# A nanobody against the helices and sheet of an EthD domain

The nanobody covered a surface of an actinomycete EthD domain-containing protein where a helical stretch runs alongside β-strands. No binder here was made or assayed; all structures and outcomes were computed.

Target: MYDIVVIYRRPADPGAFDRYYRETHVPLVLAIPELVEFIWNKVDSTDPDAPYVIARLTYPDAETAGRASNSPEGLTCSADVANFGQAGSVAYGSERQPVAGR

Starting nanobody: EVQLVESGGGLVQPGGSLRLSCAASGVTIDNYVMGWFRQAPGKGREFVATHERERNTDRTNYADSVKGRFTISRDNAGNSVYLQMNSLRAEDTAVYYCLFRESSRGNPWETTFYWGQGTQVTVSS

Predicted structure:
């Protein structure tokens, strides 16, 4: 499994961010092909320097994540960030490391 | 400074053809996406076509509404992309925007989008 983690900084208007994200952005994410799982977390902090939202998109592998990100739906989704993520965001891809014998 | 300049728009009859060009300046990299979105009056921008170059692989993607009619290509010098539009319909009337997306060095998921000024395509009798 391969995870794309997107970390959004605290927006000027958190209520507007949440409404747009839930109502407009989430449907765009869910349209992305080969997406295995999508979650978004509201960071439990009032520190203005802390992240506001952490999103995780899961794919079978890095090649699939790359293909999906460059698909029509993937490009539409990432282009949409300009409409709500003006405070800034950063994204990383990460290969999931299974924990054996747990 | 990255700049994208579209050209080739115009007025054409239904069934006609146009070829759009987009020239990128201020950027020359091998791993990026170039393509086209369009915006019809009163609507949001919609995906049309992209050309991706990654390592030794070239990929193209098309919106279902344009498949078989539009062809995206890139010149061998790497800084221009073209959209050949055949069998044009009234529904293809829109402002066509060139897109360039680059990834930061060392992090392919950290991306920046650049848009051109747009070129008008009008399909009318």
């Amino acid at each position: 499994m391969y995870d794309i983690v997107v970390i959004y900084r605290r927006p000027a208007d958190p209520g507007a961010f949440d409404r747009y994200y839930r109502e407009t952005h989430v449907p765009l994410v869910l349209a992305i092909p080969e997406l295995v799982e999508f979650i978004w977390n509201k960071v439990d902090s009032t520190d203005p320097d802390a992240p506001y939202v952490i999103a995780r998109l899961t794919y079978p592998d890095a090649e699939t994540a790359g293909r999906a990100s460059n698909s029509p739906e993937g490009l539409t989704c990432s282009a949409d960030v300009a409409n709500f993520g003006q405070a800034g965001s950063v994204a990383y891809g990460s290969e999931r490391q299974p924990v054996a014998g747990r | 400074e990255v700049q994208l300049v579209e050209s080739g728009g115009g007025l054409v009859q239904p069934g006609g053809s146009l070829r759009l060009s987009c020239a990128a300046s201020g950027v020359t990299i091998d791993n990026y996406v170039m393509g086209w979105f369009r915006q019809a009056p009163g609507k949001g921008r919609e995906f049309v076509a992209t050309h991706e170059r990654e390592r030794n692989t070239d990929r193209t993607n098309y919106a279902d509404s344009v498949k078989g009619r539009f062809t995206i290509s890139r010149d061998n010098a790497g800084n221009s992309v073209y959209l050949q539009m055949n069998s044009l319909r009234a529904e293809d009337t829109a402002v066509y925007y060139c897109l360039f997306r680059e990834s930061s060095r060392g992090n392919p998921w950290e991306t920046t989008f650049y848009w051109g000024q747009g070129t008008q395509v009008t399909v009318s009798s």

Numbering is sequential along each chain, without an antibody scheme. Initially, the nanobody's framework and CDR2 lay against target R67, N70, P72, L75 and T76. In CDR3, W109 sat between target strand residues Y2, I4 and A91–G93 and helical A65 and G66, while F113 covered target L75, S78 and A79.

## CDR3 and CDR2 across the two surfaces

With R101→N + W109→F + E110→N, predicted affinity fell steeply. No reliable pose emerged, so the new contacts were unknown. The original R101 had hydrogen-bonded to target N70 and W109 to target Y2, whereas E110 only grazed the strand.

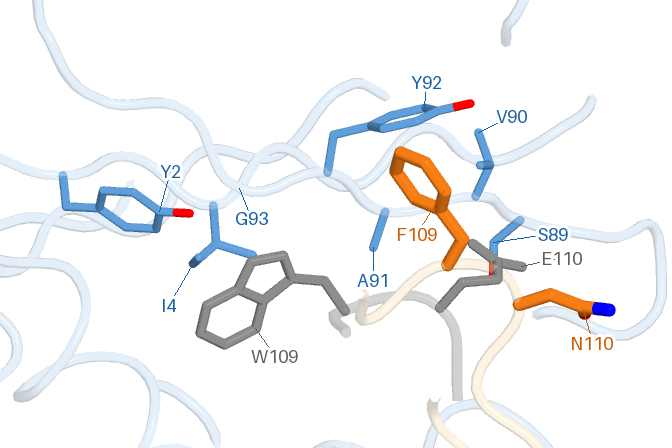
W109→F + E110→N overlaid on the earlier pose near target Y2, I4 and S89–G93, with old side chains gray, new ones orange and target residues blue. Only one of the repeated predictions is pictured each time, with dashes for its possible hydrogen bonds; the discussion ignores those that don't recur across predictions.

In terms of predicted binding, T50→I + E52→Q + E54→H was a step backward. Q52 lost the glutamate's hydrogen bond to target N70, and I50 only brushed target L75, where threonine had packed. Position 54 made no lasting contact either way.

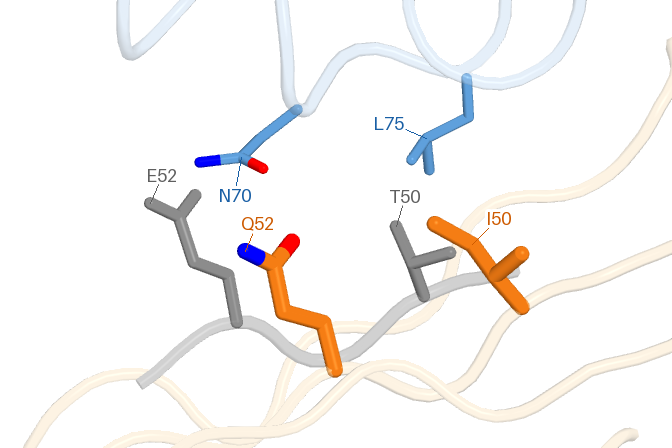
E52→Q + T50→I beside target N70 and L75.

The E110→Q + F113→H variant was predicted to associate more readily and became the current lead. Q110 hydrogen-bonded to the backbone of target S89 and A91 and packed on V90; unlike a carboxylate, an amide can donate as well as accept. H113 gave up target L75 but kept a ring against S78 and A79, bonding to the serine and the alanine's backbone. R101 also reached target S78.

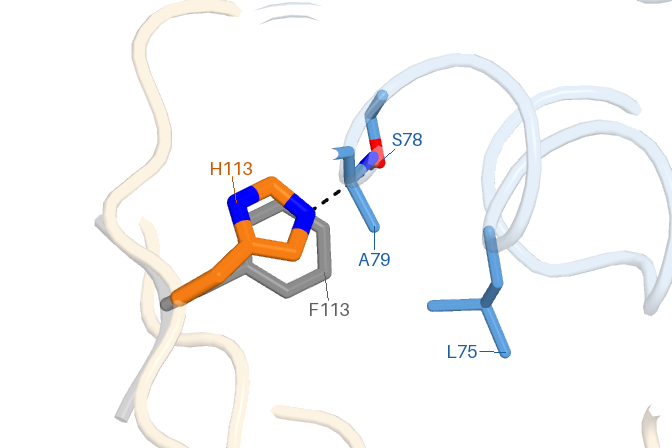
F113→H beside target L75, S78 and A79.

## The pocket between strand and helix

Basically, W109→F + Q110→D pushed predicted binding far down. Again no credible pose formed. Phenylalanine lacks the indole donor that had reached target Y2, and aspartate lacks the amide that had held the strand, so either could have contributed.

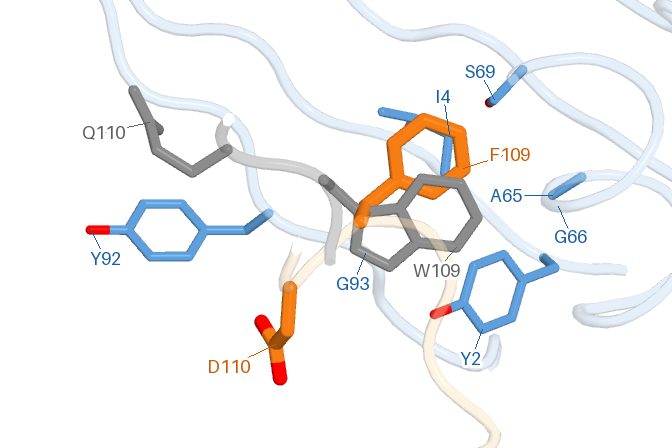
W109→F + Q110→D near target Y2, I4, A65, G66 and Y92.

With T50→S + W109→Y + T111→V, predicted affinity rose, and all three were carried forward. Y109 filled much the same pocket, trading the bond to target Y2 for one to the G66 backbone, leaving Y92 and adding packing on S69. S50 and V111 made only glancing contacts, while framework F47 gained target L75. The tyrosine's share of the gain was not isolated.

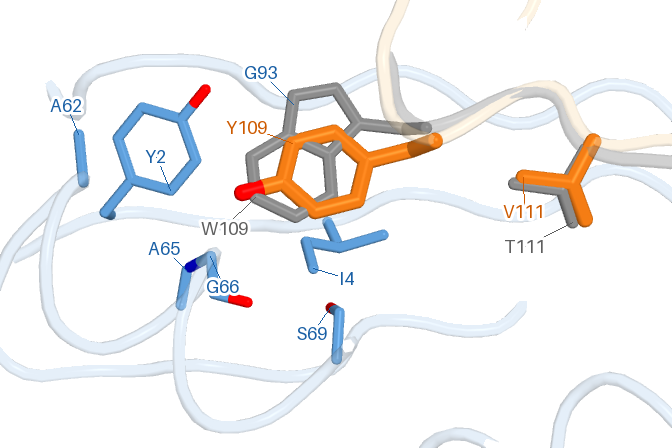
W109→Y + T111→V near target Y2, I4, A65, G66 and S69.

For predicted binding, V33→L + R101→W + Q110→W was a long step back. L33 packed as valine had, but W101 lost the arginine's bonds to target S69, N70 and S78, and W110 lost those to the strand backbone. The pose shifted, suggesting that bulk could not replace these polar links.

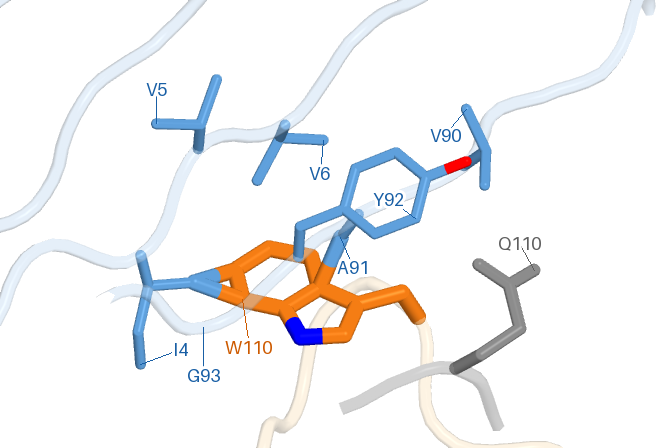
Q110→W beside target V90, A91 and Y92.

The V33→I + Y109→N variant was predicted to associate far less readily than the current lead. I33 kept valine's contacts with target N70 and L75, but N109 merely brushed target A91 and the pose moved. Asparagine was probably too small for the pocket.

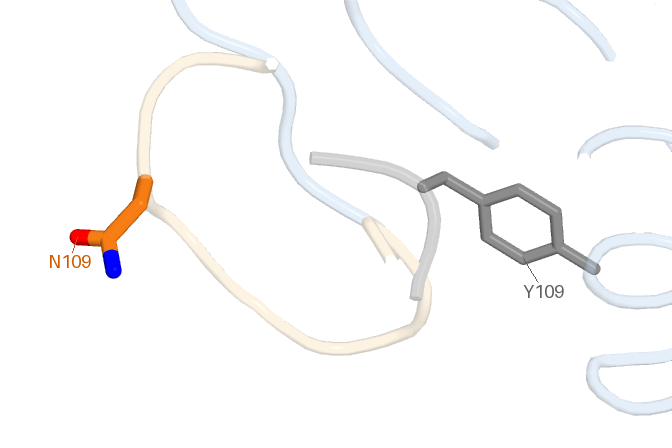
Y109→N with the old binder overlaid on the new pose and no target residue close enough to draw.

N107→D + V111→K drove predicted binding sharply downward. N107 had bonded to the target A91 backbone and packed on Y92; neither new residue held a contact. In the shifted pose, Y109 left target Y2 and I4, hinting that N107 helped seat the loop.

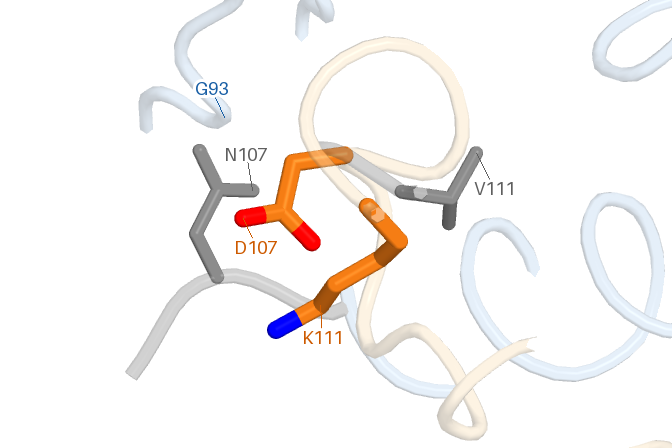
N107→D + V111→K near target G93, with the old binder overlaid on the new pose.

## The helical face around target N70 and L75

With S50→Y + H113→F, expected affinity dropped heavily. Y50 gained packing on target N70 and L75 and a bond to the N70 backbone, but neighboring V33, L99 and R101 each lost a contact, possibly through crowding. F113 regained target L75 at the cost of histidine's hydrogen bonds.

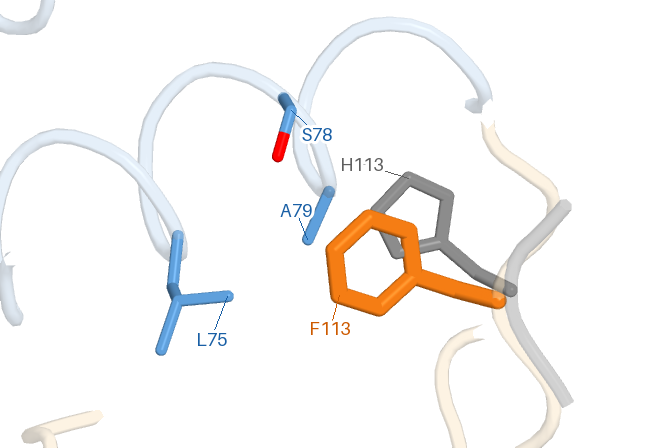
H113→F beside target L75, S78 and A79.

As modelled, S50→D + E54→G + Y109→F was a major setback for binding. F109 stayed in the pocket but, lacking the hydroxyl, lost the bond to target G66. D50 put a charge against hydrophobic target L75, while G54 remained out of contact. R101 and H113 each lost a bond too, leaving the cause unresolved.

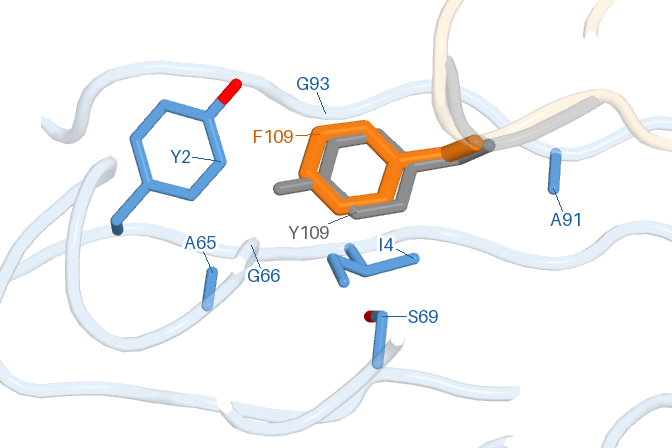
Y109→F among target Y2, I4, A65, G66 and S69.

The S50→K + V111→L variant was predicted to bind much less readily. K50 packed on target N70, S71 and L75 and bonded to the N70 backbone, while L111 lost valine's light touch on target S78 and Q110 left target V90. These contacts hardly explained so large a loss, though burying lysine's charge may have been costly.

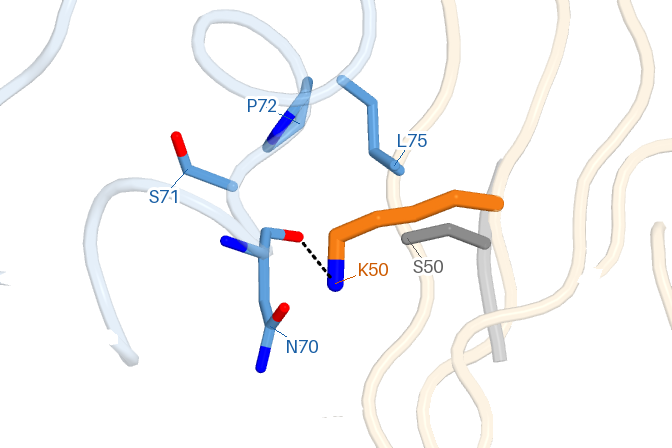
S50→K beside target N70, S71, P72 and L75.

## The strand edge and the rim of the helices

N107→W + Q110→V pushed computed binding well down. Both positions lost their hydrogen bonds to the target strand backbone. W107 lay on target G66 and S69 instead, V110 only grazed target A91, and the shifted pose drew Y109 off target I4 and A65.

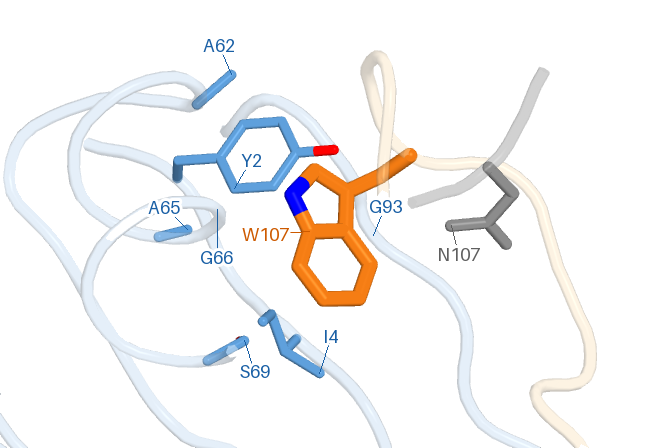
N107→W near target A65, G66 and S69, with the old binder overlaid on the new pose.

With I29→S + V33→I, predicted affinity increased, making this the current lead. Position 29 in CDR1 had no stable target contact before or after. I33 kept target N70 but left L75, and E54 gained a hydrogen bond to N70, so the benefit may have been indirect. That I33 appeared here suggested Y109→N had caused their earlier joint loss.

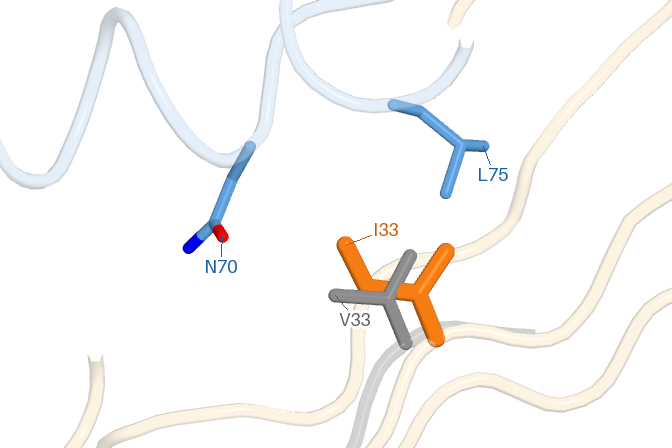
V33→I beside target N70 and L75.

In binding terms, I33→R + E54→M + N107→Y was a large predicted step backward. The model found no dependable pose. The replaced residues had supplied packing and a hydrogen bond at target N70, plus a bond to the A91 backbone, so both sides of the interface were altered at once.

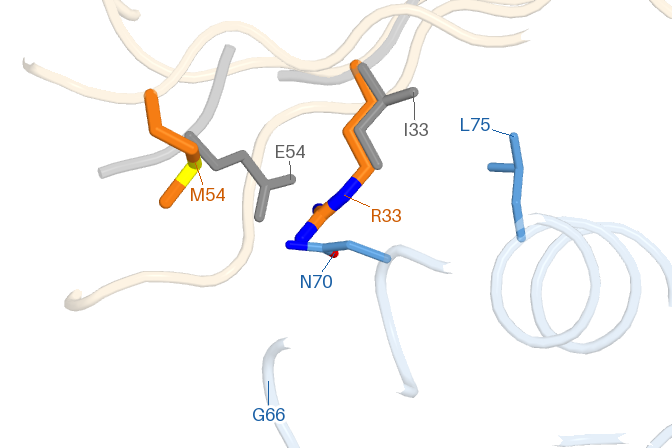
I33→R + E54→M overlaid on the earlier pose near target G66, N70 and L75.

The E54→K + R55→G + R101→N variant was expected to associate far less readily. K54 lost the bond to target N70, and position 55 stayed out of contact. N101 only skimmed target L75 and S78, probably too short to bridge target S69, N70 and S78 as arginine had.

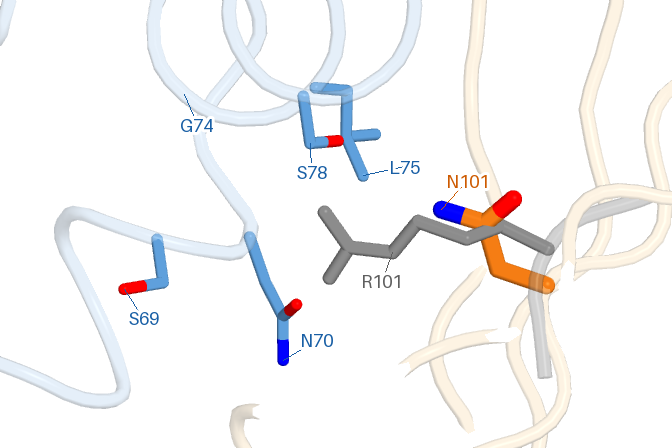
R101→N near target S69, N70, L75 and S78.

E52→D + Y109→N + H113→N sent predicted binding steeply downward. D52 and N113 still bonded to target N70 and S78, respectively, but lost their packing, and N113 lost the A79 backbone bond. N109 only brushed target V90–Y92, and N107 left the strand as the pose moved.

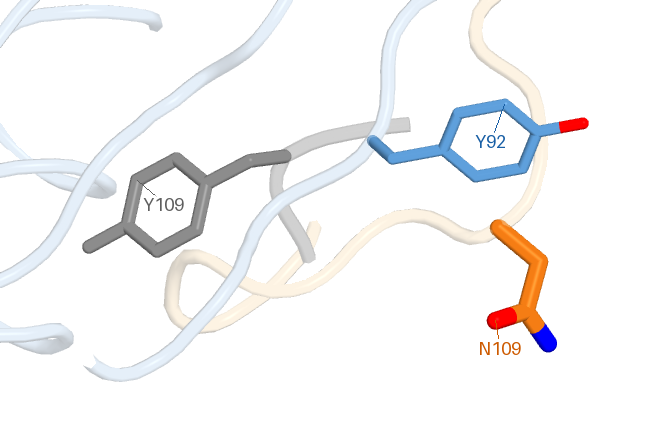
Y109→N near target Y92, with the old binder overlaid on the new pose.

With I33→V + Y109→N, predicted affinity fell a long way. V33 packed on target L75 instead of N70, N109 gave up the pocket, and the pose shifted, costing E54 its bond to target N70. Valine had served in earlier leads, so the missing aromatic ring was the likelier cause.

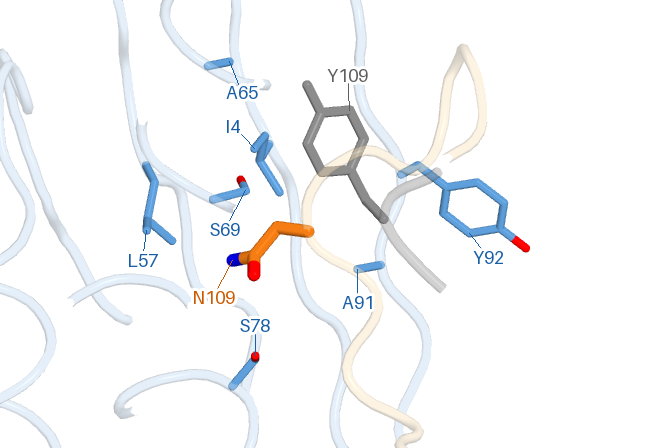
Y109→N near target I4, A65, S69, A91 and Y92.

## The whole interface

The best design carried I29→S + V33→I + T50→S + W109→Y + E110→Q + T111→V + F113→H. Its interface was confidently modelled, and it was predicted to bind far better than the starting nanobody.

Final nanobody: EVQLVESGGGLVQPGGSLRLSCAASGVTSDNYIMGWFRQAPGKGREFVASHERERNTDRTNYADSVKGRFTISRDNAGNSVYLQMNSLRAEDTAVYYCLFRESSRGNPYQVTHYWGQGTQVTVSS

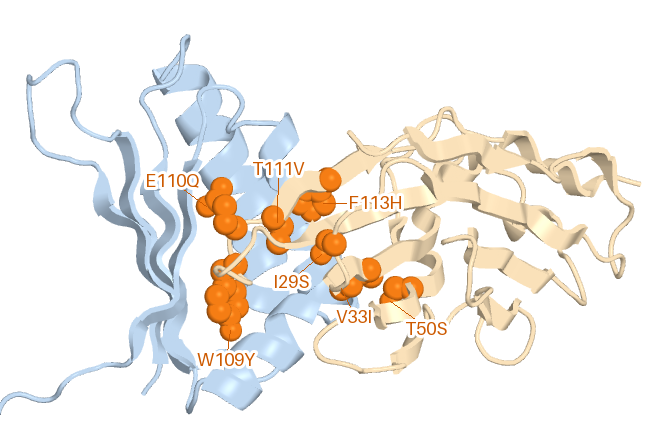
The final complex, with the target pale blue, the binder pale orange and side chains differing from the start as orange spheres.

Although no mutation was tested alone, the predictions favored an aromatic with a hydrogen-bond donor at binder position 109, with tyrosine filling the pocket by target Y2, I4 and A65 and reaching the G66 backbone. They favored neutral amides at 107 and 110 along the target S89–A91 backbone, and histidine at 113 against target S78 and A79. On the helical face, they favored the long R101, with E52, E54 and I33 around target N70, framework F37 and F47 over target L75–T76 and P72, and a small, neutral residue at 50.

By the same predictions, the changes to avoid were asparagine or phenylalanine at 109, acidic or hydrophobic replacements for the strand-binding amides, loss of arginine at 101, and bulk or charge at 50, even where it added contacts.